User: The target is an ABM domain-containing protein from Cryptococcaceae, possibly one domain of a longer chain, and the binder is a 64-residue minibinder.
Target: MGFITLITLWAKEGQRENLIRSINEIKKEVEEKEPGTKKYHLGASQDDPNELWVWEEYESDEALAIHAKNEAVQVWKTKWDEQLARPMRKQVLSIV
Starting binder: SEEVREYALEEVIEYYRRKLKKARKKKEPKEVEKIKKEAAEDLKEYFGMSDEEVYEVMKEHLAQ
What does the site look like, and how does the starting binder use it?

Expert: The target offers a mix of greasy and charged surface. Helix residues L64, A68, K77, W80 and D81 sit beside strand residues F3, W10, R89 and K90 and the loop L84 to M88. Binder helix 1 covers most of this: V4 and Y7 meet L64, E11 pairs with K90 and touches W80, and Y15 reaches W80, L84, R86 and P87. On binder helix 2, D42 and E45 form salt bridges with R86, while Y46 spans W10 and R86 to R89. All of this is computed, not measured: structures come from a prediction model, and each edit's effect from comparing that model's interface scores.

User: The first trial changes three helix 1 residues and one on helix 2: E11D/Y15F/K19V/E45V. How does it fare?

Expert: It ranks far worse than the starting design, which stays the running best. In that design, E11 pairs with target K90, Y15 also hydrogen-bonds to the backbone of L84, K19 only grazes D81, and E45 pairs with R86. The model finds no reliable placement for the variant, so its new contacts can't be read. E45V does remove a negative charge facing R86, which may hurt, but four edits came together and none can be singled out.

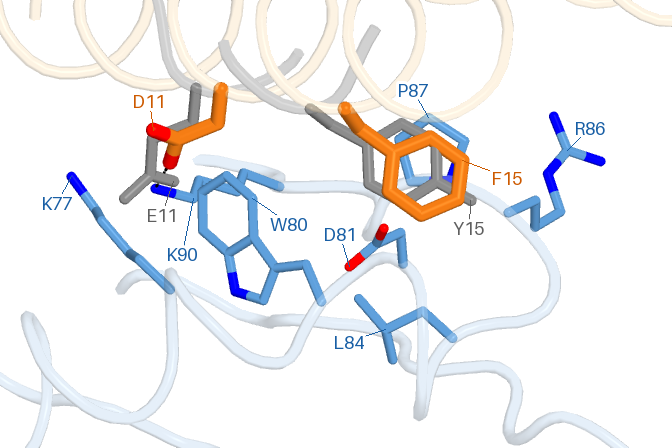
Y15F and E11D near target residues K77, W80, L84, R86 and K90, with the old side chains gray, the new ones orange and the target's residues blue. In every panel, a dashed line is a polar contact in that particular model; the description keeps to bonds found in a majority of the models.

User: Now R5Y/Y15F/I35L/D42F on the starting design. R5 and I35 have no steady contact with the target, while Y15 and D42 do.

Expert: This one is predicted to bind more weakly, though the drop is smaller, and the running best holds. F15 keeps L84, R86 and P87 but loses W80 and the hydrogen bond to L84. F42 gives up the salt bridge with target R86 and gains contact with W10. Losing that charge pair may cost more than the new aromatic contact returns, but the trial doesn't separate the edits.

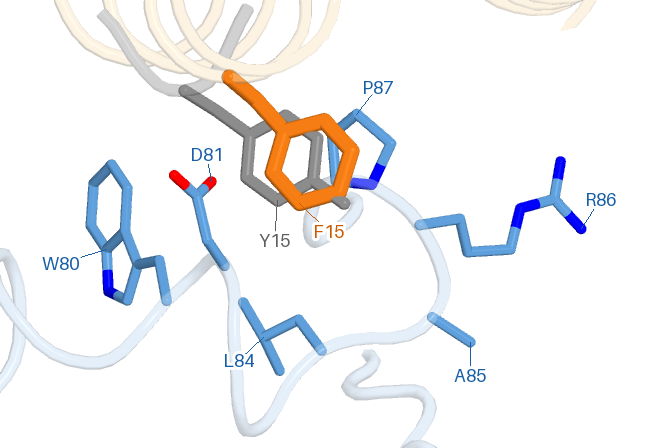
Y15F beside target residues W80, L84, R86 and P87.

User: What about S1M/E11R/V12A/R18L, again on the starting design? S1 is at the loop end near D61 and V92, V12 touches P87, and R18 lies against K77.

Expert: By the score it is inferior by a wide margin, so nothing carries forward. No trustworthy pose emerges. E11R places a positive charge where E11 had paired with target K90, so repulsion is a likely contributor. V12A also trims the side chain that met P87, and the shares can't be divided.

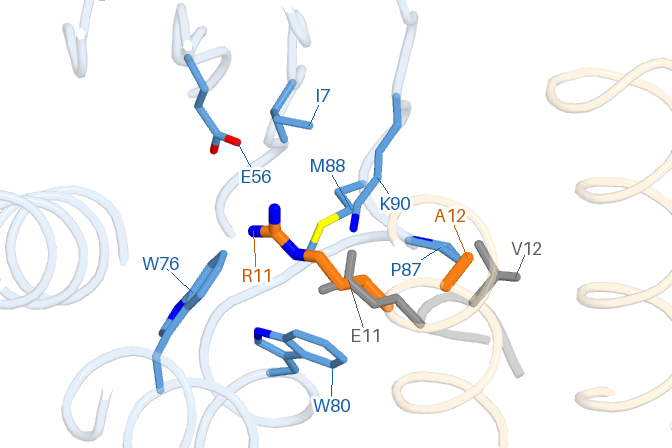
E11R and V12A near target residues W80, P87, M88 and K90.

User: A single edit next: Y46E. Y46 is the helix 2 tyrosine that touches W10, R86, P87, M88 and R89.

Expert: Y46E ranks far worse, and the running best is unchanged. Y46 also hydrogen-bonds to R86 and to the backbone of P87. With glutamate there, the predicted complex loses its definition. Negative charge alone might suit R86 and R89, so the likelier loss is the aromatic ring that covers this patch.

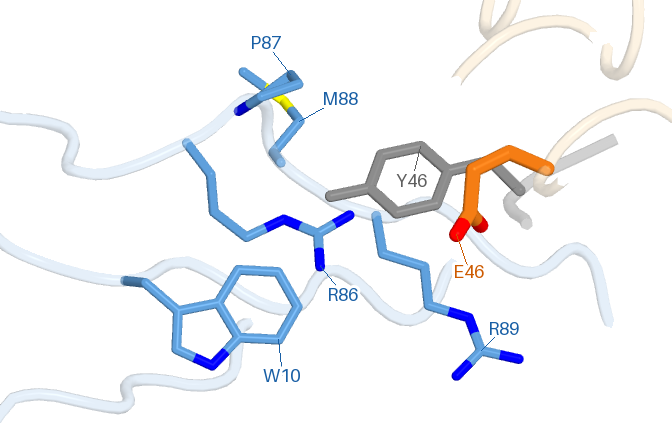
Y46E beside target residues W10, R86, P87, M88 and R89.

User: And E3Y/Y15S/R18H/E45R? E3 sits near D61, a residue of like charge.

Expert: The combination is predicted to bind much more weakly than the starting design, which remains the running best. E3Y would remove a like-charge neighbor of D61, but Y15S swaps a broad aromatic for a small polar group, and E45R sets positive charge against target R86. Either could plausibly do harm. With no dependable pose, the contacts can't say which matters.

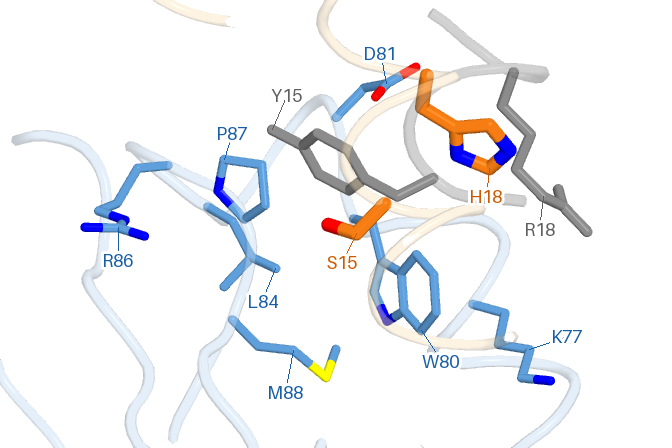
Y15S and R18H near target residues K77, W80, D81, L84 and R86.

User: Suppose the starting design takes E11F/R18Q/K19R/Y46L instead.

Expert: Again the result is far worse, and the set is dropped. E11F discards the charge that pairs with K90, and Y46L keeps a greasy side chain but loses the hydroxyl that bonds to R86 and the P87 backbone. Those losses may add up. R18Q and K19R came along too, and the model gives no firm interface from which to judge them.

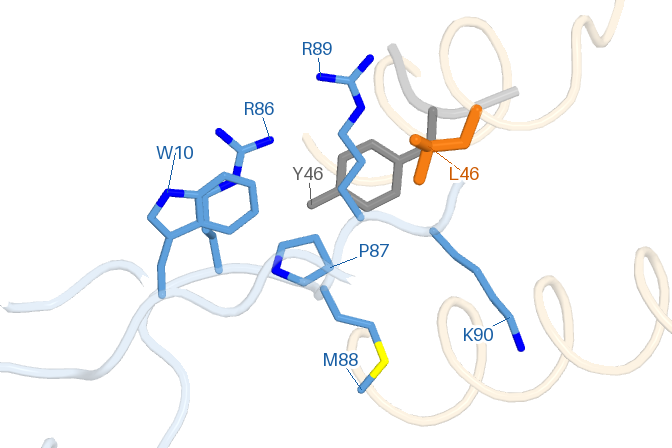
Y46L beside target residues W10, R86, P87, M88 and R89.

User: E11R appeared earlier in a group. What does it do alone?

Expert: Alone, E11R still ranks far worse, so the running best stays put. This trial isolates the position: replacing the acid that pairs with target K90 is enough to lose a confident interface. Like charges facing each other, with K77 also nearby, are the probable reason.

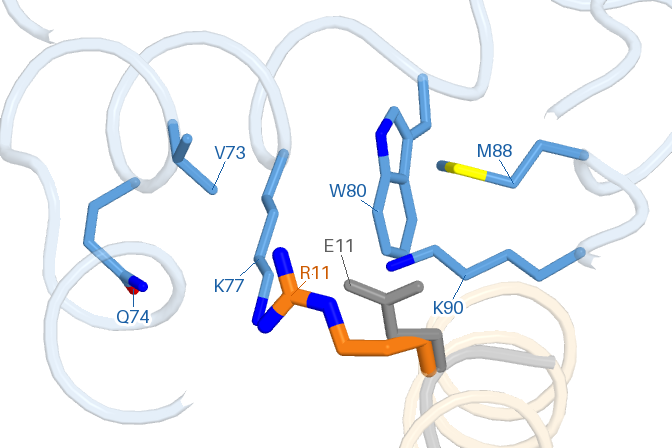
E11R, laid onto the earlier design's pose, near target residues K77, W80 and K90.

User: Y15F has also been seen only in company. What if it is the sole edit to the starting design?

Expert: Y15F is superior by the score and becomes the running best. F15 still meets L84, R86 and P87, though it gives up W80 and the hydrogen bond to the L84 backbone. Elsewhere, R18 now forms a salt bridge with target D81. The ring without its hydroxyl may suit this largely greasy pocket better, although the shifts elsewhere could also contribute.

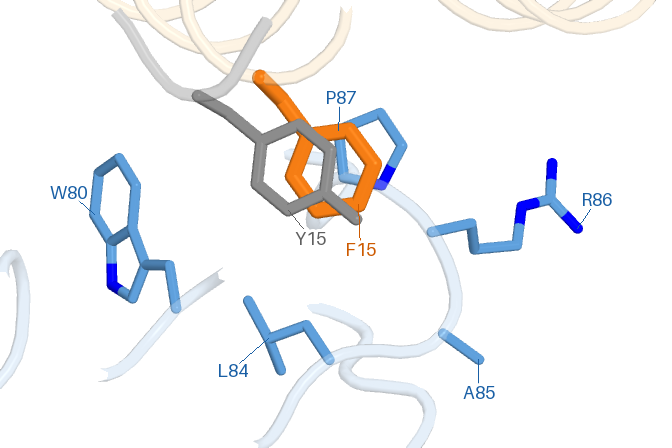
Y15F beside target residues W80, L84, R86 and P87.

User: With F15 in place, consider Y16T. Y16 is the next residue on helix 1 and touches P87.

Expert: Y16T is predicted to bind far more weakly, and F15 with Y16 remains the running best. The only listed contact for Y16 is P87, yet no convincing pose survives the edit. Threonine is smaller and lacks a ring to cover the proline, which may be why, though one contact seems a thin explanation for so large a drop.

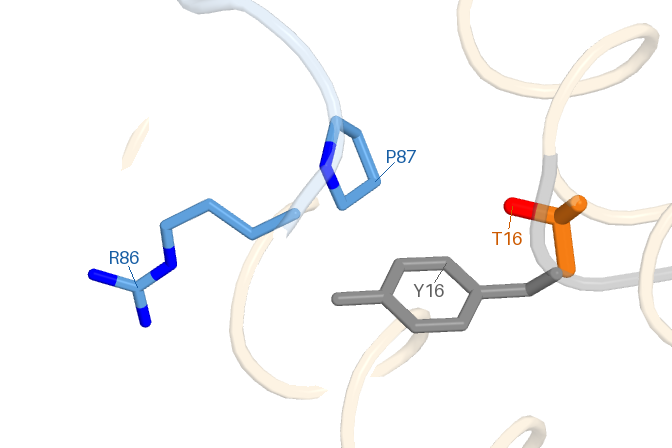
Y16T near target residues R86 and P87.

User: Next, E11L/F15L/K19R/E45Q, on the F15 design.

Expert: It falls far below the running best. Here E45 pairs with both R86 and R89, and E11 with K90. E11L and E45Q both erase negative charge facing positive target residues, while F15L replaces a ring with a smaller greasy group. Lost charge pairing is a reasonable suspicion, but the edits are not separated and the placement is unreliable.

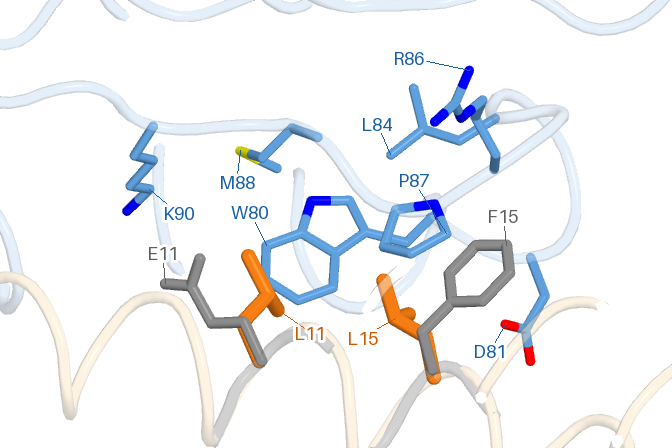
F15L and E11L, laid onto the earlier design's pose, near target residues W80, L84, R86, P87 and K90.

User: And E11Q/F15Y/E45D/Y46E, which puts the tyrosine back at 15?

Expert: That ranks much worse as well, and the running best doesn't move. The group includes Y46E, which was enough on its own to ruin the prediction in the starting design, so it probably weighs heavily here. E11Q also removes the charge that pairs with K90. Nothing can be concluded about E45D from this mixture.

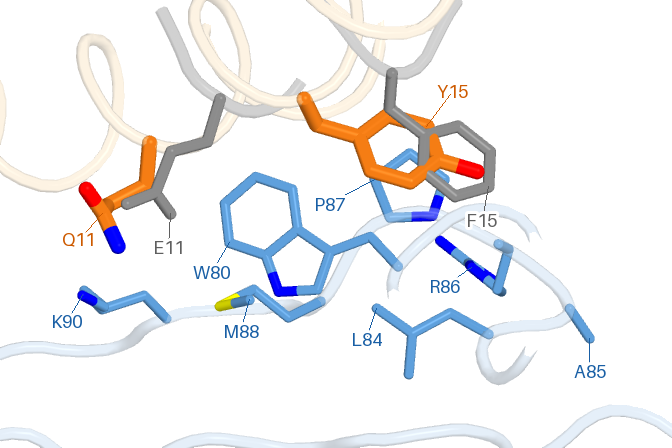
F15Y and E11Q near target residues W80, L84, R86, P87 and K90.

User: V12M alone, then: a longer greasy side chain over P87.

Expert: V12M is inferior by the score, by a moderate step, so V12 stays. M12 still touches P87, and E14 gains W80, but R18 loses its salt bridge with target D81 and Y46 loses W10. Extra length at 12 seems to bring no new contact of its own, and the losses elsewhere may account for the drop.

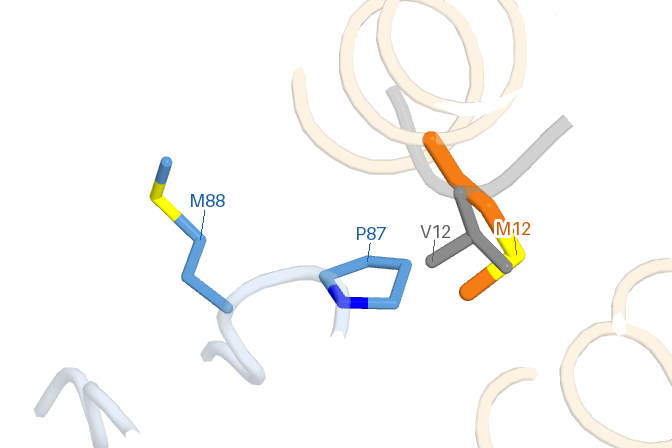
V12M beside target residues P87 and M88.

User: Now S1N/E11D/R18I/E52K on the F15 design. E52 is on helix 3, without steady target contact.

Expert: This set ranks better and becomes the running best, with all four edits carried forward. N1 hydrogen-bonds to target D61 and touches V92. D11 keeps the acid and pairs with both K77 and K90, where E11 paired only with K90. I18 still touches D81 but loses the salt bridge there, and K52 makes no steady contact. The added polar and charged pairing may help, though no single edit can claim the gain.

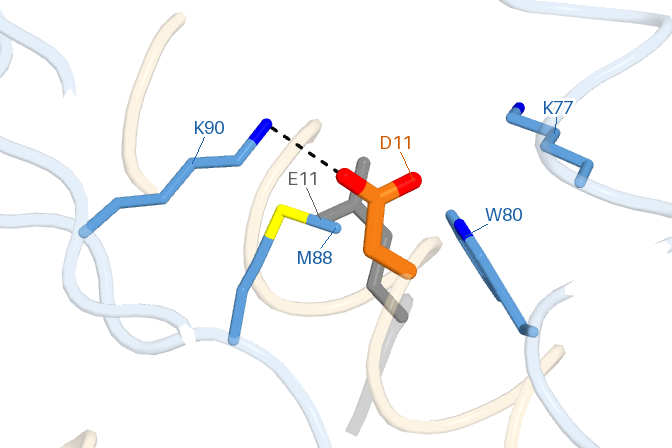
E11D near target residues K77, W80, M88 and K90.

User: On that new design, what does E45D do by itself?

Expert: E45D ranks about level with the running best, so E45 is kept. D45 retains the salt bridges with R86 and R89 and the hydrogen bond from its own backbone to R89. Keeping the negative charge probably explains why so little changes.

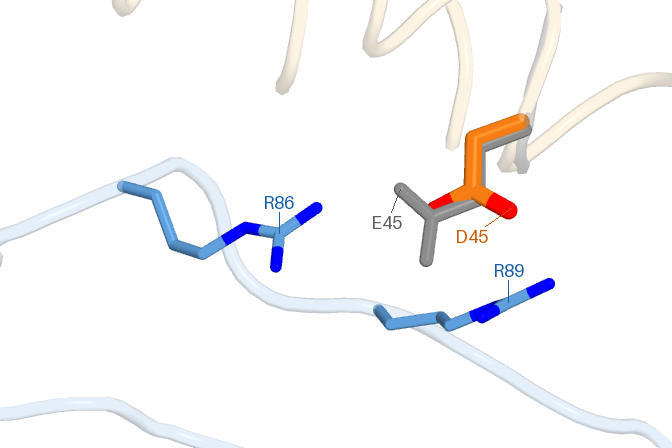
E45D beside target residues R86 and R89.

User: K19N is another single edit. K19 lies on helix 1 and only brushes D81.

Expert: Surprisingly, it is predicted to bind far more weakly, and K19 stays. N19 brushes D81 just as lightly, but D42 and E45, over on helix 2, lose their pairing with target R86. The contacts show that loss without explaining how an edit at 19 brings it about.

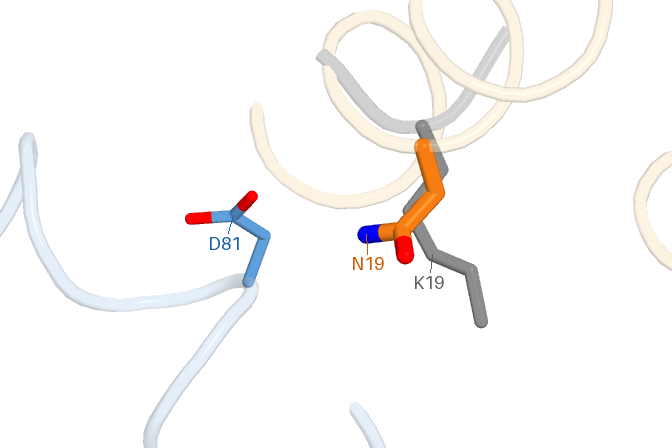
K19N near target residue D81.

User: What of V4L/V12K/E14V/F15L? V4 touches F3, T5 and V92, and E14 touches W80.

Expert: It ranks far worse, and the running best stands. V12K puts a charged group over P87, and F15L gives up the ring that meets W80, L84, R86 and P87. Either may contribute, as may V4L and E14V, but without a credible pose the trial can't divide the blame.

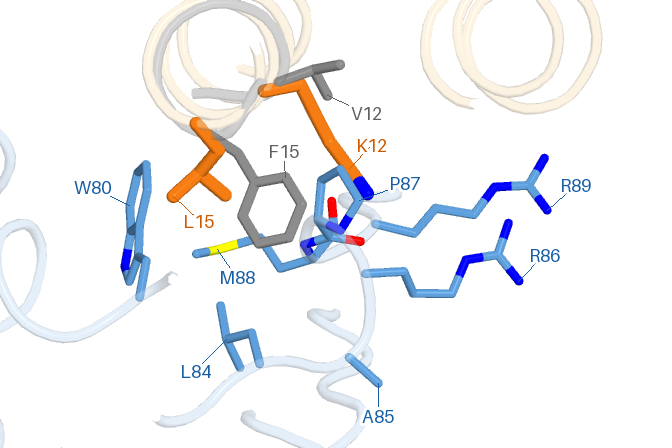
F15L and V12K, laid onto the earlier design's pose, near target residues W80, L84, R86 and P87.

User: So which design is the overall best?

Expert: It is the starting binder with S1N/E11D/Y15F/R18I/E52K, ranked far better than the start, with a confident predicted interface. Whether it really binds is unknown.
Final binder: NEEVREYALEDVIEFYRIKLKKARKKKEPKEVEKIKKEAAEDLKEYFGMSDKEVYEVMKEHLAQ

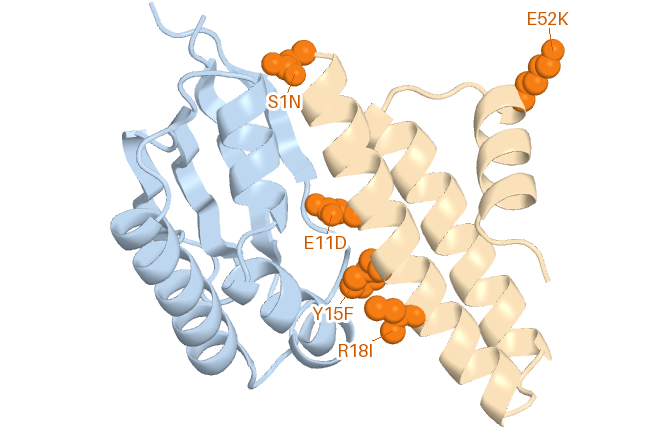
The whole final complex, target pale blue and binder pale orange, with the side chains that differ from the start as orange spheres.

User: What does this target want from a binder?

Expert: The predictions favor a helix 1 that is greasy where it meets the target's greasy surface and acidic where it meets lysines. Position 11 should carry an acid for K90 and K77: arginine fails there alone, and every group that removes the acid also does badly. Position 15 favors phenylalanine, which beats tyrosine in the one direct comparison; serine and leucine appear only in failing groups. Keep tyrosine at 16 rather than threonine, and valine at 12 rather than methionine.

On helix 2, position 46 wants tyrosine, whose ring and hydrogen bonds serve the R86 to R89 stretch; glutamate fails there alone. Position 45 wants a negative charge for R86 and R89, and aspartate does about as well as glutamate. An acid at 42 also pairs with R86, though its replacement was tried only in a group.

Avoid positive charge facing K77, K90, R86 or R89. Leave K19 alone, even though its contacts don't show why it matters. Asparagine at 1 and isoleucine at 18 are promising but unproven individually, since they arrived together with E11D and E52K.